Side-chain swaps in an antibody Fv designed against UPF0235 protein DDZ37_03685

Target, UPF0235 protein DDZ37_03685 from Spirochaetota: MKRSSSQCWVERGTAIVRDDLDAKLRYLGPALRQEKEGTVLAVTVLPHASQNVVAGFRNGRLLVKVSTAPEKGKANEAVLELVAEFLGIAPSALRLLRGQTSRNKFILLQRIG

Starting Fv, with heavy (H:) and light (L:) chains each numbered sequentially: VH: QVQLQQSGSEMARPGASVKLPCKASGDTNTNVDIHWVKQRHGHGPEWIGNILISTGSTNYAEKFKNKVTLTVDRSSRTVYMHLSRLTSEDSAVYYCTRENIVIGLVYWGQGTSLTVSS VL: DILMTQTPLSLPVSLGDQASISCRSSQNLLSRYGTNYLEWYLQRPGQSPKLLIYKASNRASGVPDRFSGSGSGTDFTLKISRVEAEDLGIYYCFQVKTLPLTFGGGTKLEIK

Predicted structure:
């Protein structure tokens, strides 16, 4: 795999891992936006779930079900953790850009190229 | 190749503040996390926090929230770690390191040795 | 915070020996998608840490195949099949599942 330069996080020794992430990002494509801050994943959070799960897409947004009790951003933490785990990246690599108090959330992904 | 340039040594007096630079250079993008790690002589490393260069967004370990502030100058691609109200317990080597979001902390600076003399 | 406990603290060896280092986390590091958020680092004397293993079992680029990582969940092991002089130093496990990110206390690999 050829490494892109200034706009790509890809390292030479990570070619196989990059391909897996690229496949996951293509799956997320309907919910991805390009914004001035970078690539943003649009999410709708559905409460009342028995478990935390990625549940497909609706209206160009990733559906995420959570069961986390409402308090002090625990729902936000659960959403970030679930998305990061789906992508196979550390949860610390994700930032909630908008929607801290809304079920319609926007998650900033590090620039991927 | 990615390189992280740190100052080699810094000295400060107790009660003062210091600003440790970490300059990213080489073929790197700016939408990446820079992490900071403290290592006192004879001890294991401690994760301090990180900063996303593109937005300046930060995370901190709780024990460092009242000691450390991370900032970024995007034009120079330099991250700064500000340490306040220094004590001898702040004497340590401070590493900056760049994350590959799938693999981990791949690129490391050489570390800055901070000495807080009493 | 997730506590990372390494054993032993010191591991004296002769060159050519097999070495085995244990890391235990206070919380499960395995995601529902099968990722273990556990990394291994080597710090040689006077140097920055160097990534050896990510996701519990994957070798980073340039790491010799005598290094292997195993385990899942809360119990992880790093093995070195034939210790060489360049392998001496302190080994750290590191969890990246939950903020704050935390290192283990270290295992010093040293000559008998």
């Amino acid at each position: 795999m050829k490494r892109s330069s200034s706009q790509c996080w890809v390292e030479r020794g990570t070619a196989i891992v990059r391909d897996d992430l690229d496949a996951k990002l293509r799956y997320l494509g309907p919910a991805l936006r390009q914004e001035k801050e970078g690539t943003v994943l649009a999410v709708t959070v559905l409460p009342h779930a028995s478990q935390n799960v990625v549940a497909g897409f609706r209206n160009g947004r990733l559906l995420v079900k959570v069961s986390t009790a409402p308090e002090k951003g625990k729902a936000n933490e659960a959403v970030l953790e679930l998305v990061a785990e789906f992508l196979g990246i550390a949860p610390s690599a994700l930032r909630l850009l908008r929607g801290q108090t809304s079920r319609n959330k926007f998650i900033l992904l590090q620039r991927i190229g | 190749q990615v390189q992280l340039q740190q100052s080699g040594s810094e000295m400060a007096r107790p009660g003062a503040s210091v600003k440790l630079p970490c300059k990213a250079s080489g073929d790197t993008n700016t939408n990446v996390d820079i992490h900071w790690v403290k290592q006192r002589h004879g001890h294991g490393p401690e994760w301090i926090g990180n900063i996303l260069i593109s937005t300046g967004s930060t995370n901190y370990a709780e024990k460092f929230k009242n000691k450390v502030t991370l900032t970024v100058d995007r034009s120079s691609r330099t991250v700064y770690m500000h340490l306040s109200r220094l004590t001898s317990e702040d004497s340590a080597v401070y590493y900056c390191t760049r994350e590959n979001i799938v693999i981990g902390l791949v690129y490391w600076g050489q570390g800055t040795s901070l000495t807080v003399s009493s | 915070d997730i506590l990372m406990t390494q054993t032993p603290l010191s591991l004296p060896v002769s060159l050519g020996d097999q070495a085995s280092i244990s890391c235990r986390s206070s919380q499960n590091l395995l995601s529902r998608y099968g990722t273990n958020y556990l990394e291994w680092y080597l710090q040689r004397p006077g140097q920055s840490p160097k990534l050896l293993i990510y996701k519990a079992s994957n070798r980073a680029s340039g790491v010799p195949d005598r290094f292997s990582g195993s385990g899942s969940g809360t119990d992880f092991t790093l093995k070195i099949s034939r210790v060489e002089a360049e392998d001496l130093g302190i080994y750290y496990c590191f969890q990246v599942k939950t903020l704050p990110l935390t290192f283990g206390g270290g295992t010093k690999l040293e000559i008998k």

All structures and binding effects described here were computed, not measured.

(1) H:N50S + H:R98H. In CDR-H2, H:N50 hydrogen-bonded to target R95, while H:R98 in CDR-H3 had no consistent contact. In a word, predicted binding was worse, and by a wide margin. No reliable complex emerged. The shorter serine may have fallen short of R95, but neither swap was tested alone. The starting design remained the parent sequence, the best so far.

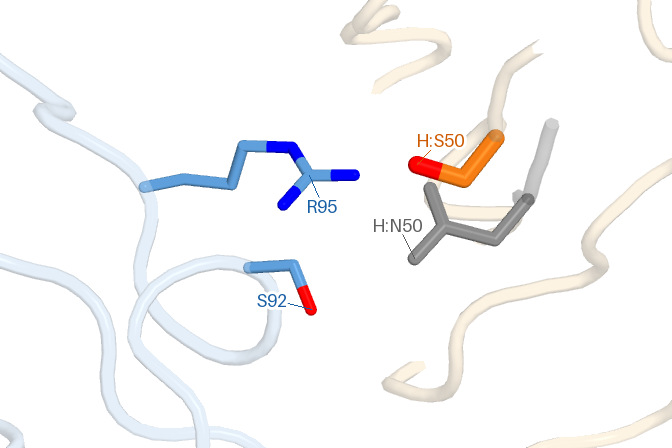
H:N50S near target S92 and R95, with the old side chain gray, the new one orange and target residues blue. In every panel, a dashed line is a polar contact in that particular model; a bond that most other predictions lack is treated as absent in the text.

(2) H:T55Y. This CDR-H2 threonine lay against target E37. Modelled binding after the swap was about the same. Tyrosine also reached target strand residues L97 and L108, but the extra contact brought no evident benefit, and the swap was not kept.

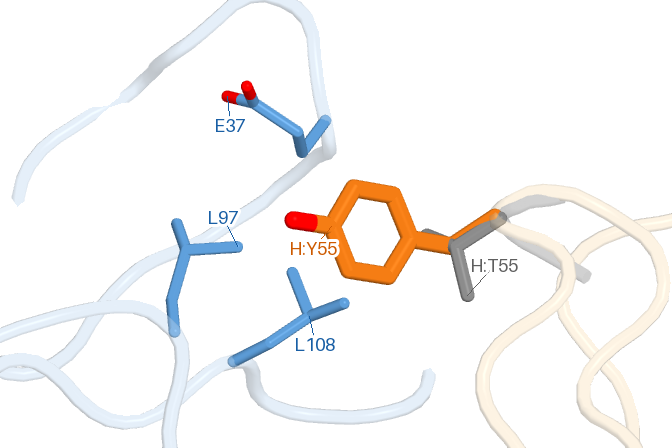
H:T55Y with target E37, L97 and L108.

(3) L:Y54E. This framework tyrosine had no persistent contact with the target. Per the model, the swap probably lowered affinity sharply. The Fv had no dependable placement, which the parent's contacts did not explain, and tyrosine was retained.

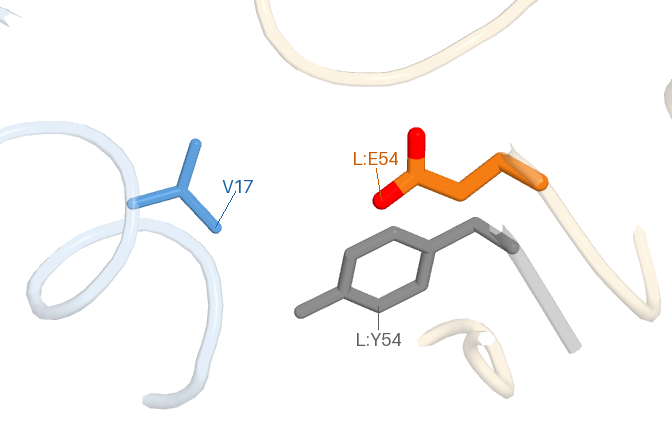
L:Y54E beside target V17.

(4) L:V96T. In CDR-L3, L:V96 rested on target A90. If tested, the variant was expected to come out far ahead of the parent sequence, which it replaced. Threonine, similar in size but polar, only grazed target A90 and P91. Contacts of H:I101 with target A93 and L:Y37 with target E85 were lost, so the contacts did not account for the gain.

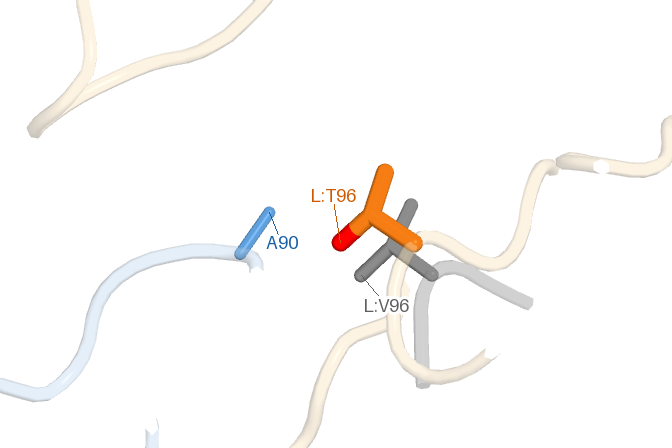
L:V96T beside target A90.

(5) H:D33H. In CDR-H1, H:D33 formed a salt bridge with target R95 and a hydrogen bond with target Q110. Set against the parent sequence, the variant was a much weaker predicted binder and was dropped. No credible complex was obtained. Histidine removed the negative charge and added bulk, either of which might have been responsible.

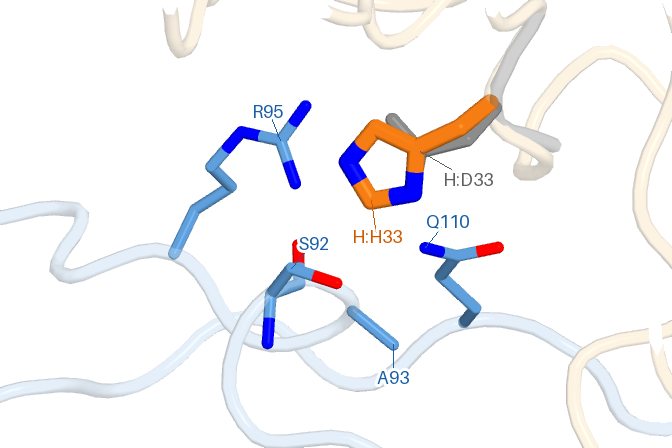
H:D33H overlaid on the parent's pose, with target S92, A93, R95 and Q110.

(6) H:T58F. This CDR-H2 threonine only brushed target R95. The predicted effect was neutral. Phenylalanine engaged R95 no further, suggesting a peripheral position, although H:I101 regained contact with target A93. The parent sequence was unchanged.

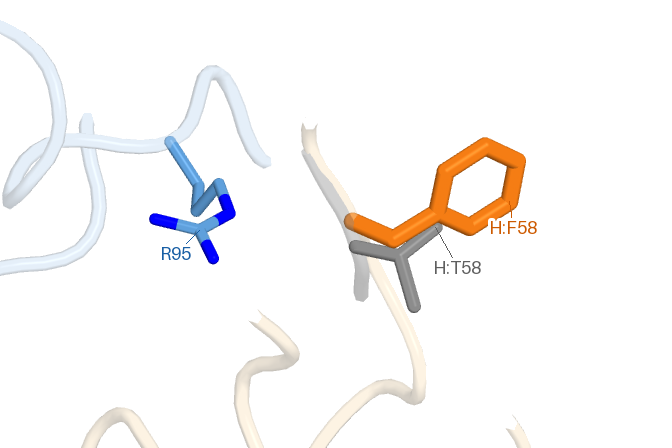
H:T58F beside target R95.

(7) H:T55D + L:R32K. H:T55 lightly touched target E37 and L108. In CDR-L1, L:R32 hydrogen-bonded to the backbone of target N52 and paired with target E85. Computed binding after the swaps was much weaker, and both were discarded. The model found no convincing arrangement. Aspartate may have repelled E37, or lysine may have failed to bridge two partners as arginine's broad guanidinium group had.

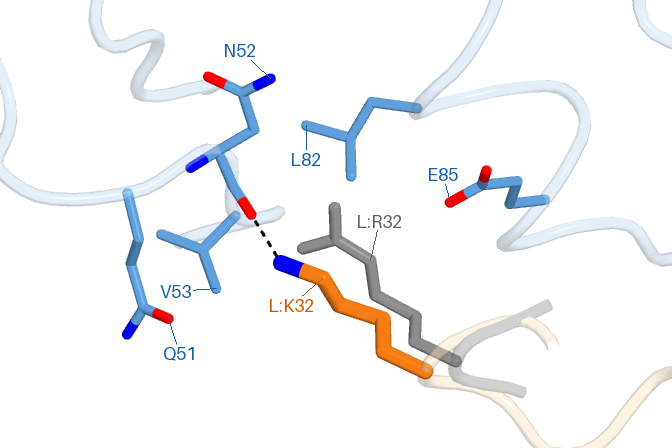
L:R32K with target N52, L82 and E85.

(8) H:V102F + L:L99Q. H:V102 in CDR-H3 contacted target V17 and I112, and L:L99 in CDR-L3 contacted target S92. According to the model, the pair probably reduced affinity greatly, and it was not kept. Glutamine still met S92, but phenylalanine lay on target G88 and I89 instead. CDR-H1 gained contacts with target R111, while H:S57 lost its packing and backbone hydrogen bond with target R95. The larger ring may have shifted the heavy chain, though its effect was not isolated.

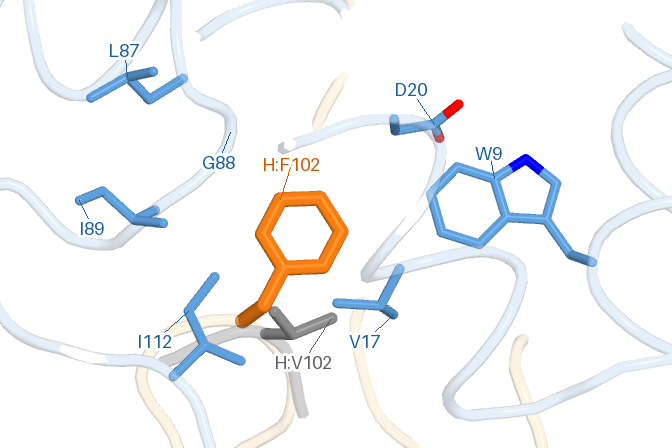
H:V102F with target V17, G88, I89 and I112.

(9) H:D33E + L:Y33W + L:Y54D. H:D33 bonded to target R95 and Q110, L:Y33 in CDR-L1 lay on target E85 and F86, and L:Y54 skimmed target G13, T14 and V17. The variant was expected to fall far behind the parent sequence and was set aside. Its placement was uncertain. Two side chains had grown, and L:54 had become acidic as in variant 3, so any of the three could have contributed.

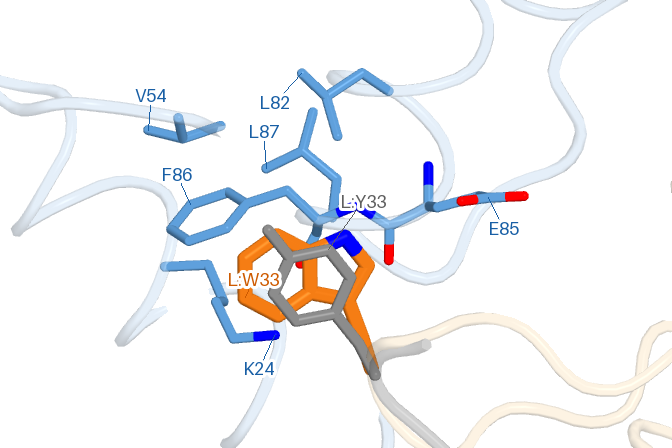
L:Y33W overlaid on the parent's pose, with target K24, L82, E85 and F86.

(10) H:D33Y + L:L99W. The aspartate engaged target R95 and Q110, and the leucine touched target S92. Relative to the parent sequence, this was a far weaker predicted binder, and neither swap was retained. No trustworthy complex formed. Crowding by either large aromatic group was plausible, as every enlargement of H:D33 had fared poorly.

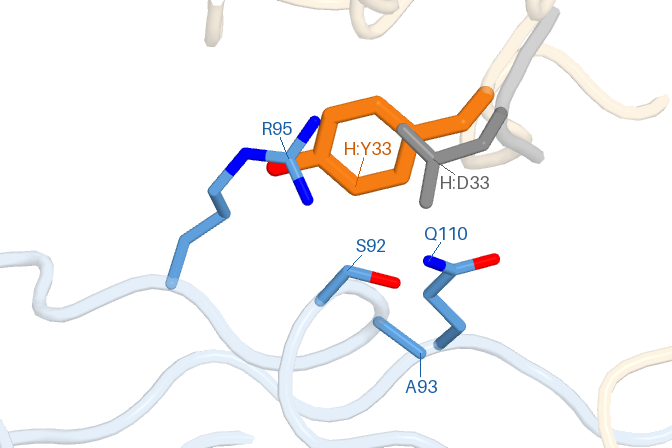
H:D33Y overlaid on the parent's pose, with target S92, A93, R95 and Q110.

(11) L:K97R + L:P100R. In CDR-L3, L:K97 made glancing contact with target E81, E85 and P91, and L:P100 had no stable partner. The prediction, in a word, was better, and both swaps entered the parent sequence. L:R97 formed a salt bridge with target E85 and L:R100 with target E77. H:N50 also gained a hydrogen bond to the backbone of target S92, which L:L99 ceased to touch. Charge pairing along the acidic helix probably helped, although the arginines' shares were not separable.

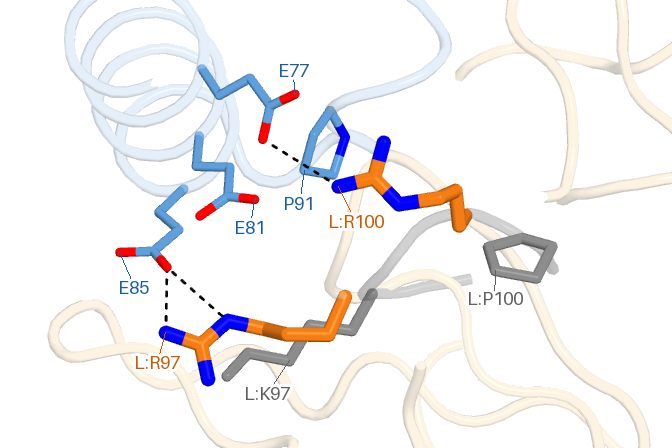
L:K97R + L:P100R with target E77, E81, E85 and P91.

(12) H:V32N + L:R97I. H:V32 in CDR-H1 scarcely touched target Q110, whereas L:R97 paired with target E85. Predicted binding after the swaps was far weaker, and the parent sequence stood. The complex could not be modelled reliably. Isoleucine could not form the salt bridge, but the polar asparagine might also have unsettled CDR-H1.

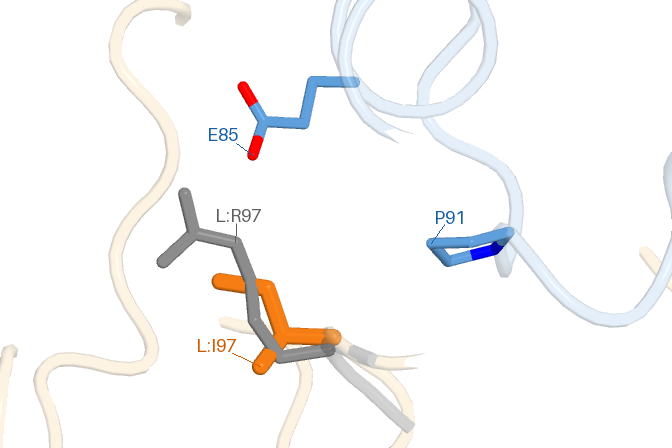
L:R97I overlaid on the parent's pose, with target E85 and P91.

(13) L:Y37N. This CDR-L1 tyrosine packed against target E85, I89 and A90 and hydrogen-bonded to the backbones of target A84 and I89. Per the model, the swap probably cut affinity severely, and it was rejected. The Fv took a different pose, with asparagine just reaching target L97. The small amide presumably could not cover the surface occupied by the ring.

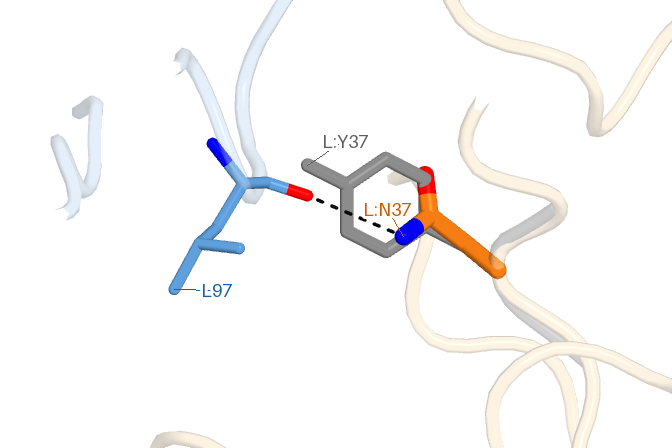
L:Y37N near target L97, with the parent overlaid on the variant's pose.

(14) L:Y37F. The same tyrosine, with its packing and backbone hydrogen bonds, was replaced again. The variant was expected to finish ahead of the parent sequence and succeeded it. Phenylalanine lost the hydrogen bonds but lay against target E85, G88 and I89, and L:R32 regained its salt bridge with target E85. Together with variant 13, this suggested that the ring mattered and the hydroxyl was dispensable.

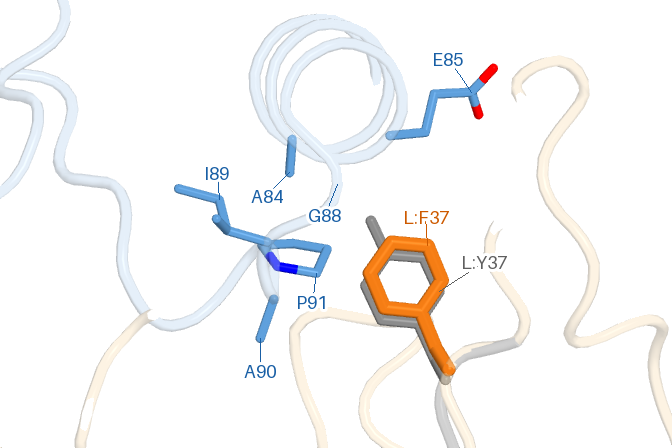
L:Y37F with target A84, E85, G88, I89 and A90.

(15) H:D33P + H:V102I. H:D33 still bonded to target R95 and Q110, and H:V102 touched target V17. Set against the parent sequence, the variant was a roughly equivalent predicted binder and was not adopted. Proline met target A93, isoleucine contacted target V17 and L21, and H:N29 gained a hydrogen bond to the backbone of target R111. The H:D33 salt bridge thus appeared replaceable, pointing to bulk as the likelier problem in variant 5.

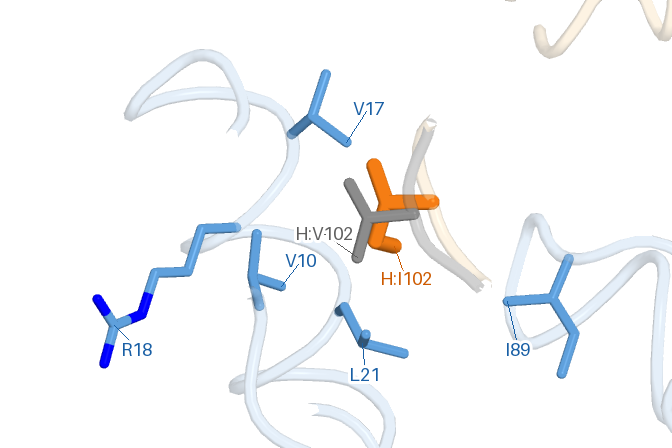
H:V102I with target V17, R18, L21 and I89.

(16) H:I51Y + H:S57D. In CDR-H2, H:I51 grazed target R95, while H:S57 packed against it and hydrogen-bonded through both backbone and side chain. The computed verdict was neutral, and the swaps were left out. Tyrosine stayed marginal, and aspartate kept the packing and backbone bond without forming a salt bridge. New CDR-H1 backbone bonds to target Q110 and R111 may have offset lost contacts with target V17, E85 and I89.

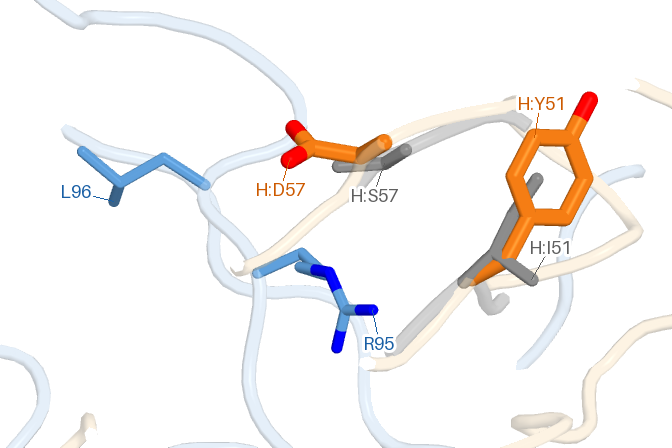
H:I51Y + H:S57D with target R95 and L96.

(17) H:N31G + H:D33V + H:V106T. In CDR-H1, H:N31 hydrogen-bonded to the backbone of target E37 and touched target Q110, while H:D33 engaged target R95 and Q110. H:V106 in CDR-H3 had no regular contact. Predicted binding after the swaps was stronger, and all three were kept. H:G31 bonded backbone to backbone with target R111, H:V33 packed against Q110 and bonded to it through its own backbone, and H:T106 remained uninvolved. H:E99 gained hydrogen bonds to target S92 and Q110, while H:N50 lost its bond to S92. Compact side chains may have let CDR-H1 settle closer, but no single swap could be credited.

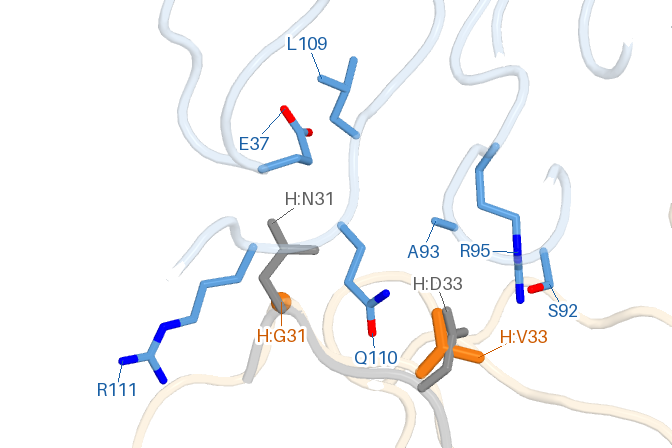
H:N31G + H:D33V with target E37, R95, Q110 and R111.

Variant 17 was the best overall, with a confidently modelled interface and far better predicted binding than the start. It carried H:N31G + H:D33V + H:V106T + L:Y37F + L:V96T + L:K97R + L:P100R.

Final sequence: VH: QVQLQQSGSEMARPGASVKLPCKASGDTNTGVVIHWVKQRHGHGPEWIGNILISTGSTNYAEKFKNKVTLTVDRSSRTVYMHLSRLTSEDSAVYYCTRENIVIGLTYWGQGTSLTVSS VL: DILMTQTPLSLPVSLGDQASISCRSSQNLLSRYGTNFLEWYLQRPGQSPKLLIYKASNRASGVPDRFSGSGSGTDFTLKISRVEAEDLGIYYCFQTRTLRLTFGGGTKLEIK

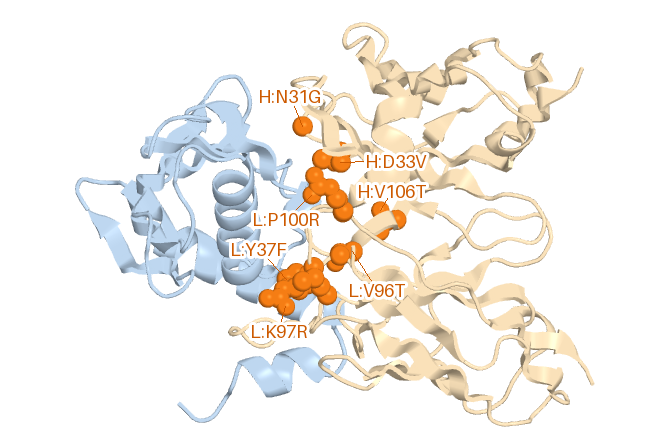
The final complex, with the target pale blue, the Fv pale orange and side chains differing from the start as orange spheres.

On the light chain, the predictions favored arginines at L:32, L:97 and L:100, facing target E85 and E77 on the acidic helix. They also favored an aromatic ring at L:37, preferably phenylalanine, over target E85 to A90, and threonine over valine at L:96 for reasons that remained unclear. L:Y33 lay on target E85 and F86, and L:Y54 ultimately engaged target T14 and V17.

On the heavy chain, the favored design had compact residues at H:31 and H:33, with backbone bonds to target R111 and Q110. Polar H:N50 and H:S57 held target R95, H:E99 bonded to target S92 and Q110, and aliphatic H:I101 and H:V102 covered target I89, A93, I112 and V17. Aromatic groups at H:55 or H:58 offered no predicted gain.

The clearest features to avoid, according to the predictions, were side chains larger than aspartate at H:33, an acid at L:54 and loss of the ring at L:37. Lysine at L:32, isoleucine at L:97 and phenylalanine at H:102 were also suspect, though each was tried only alongside another swap.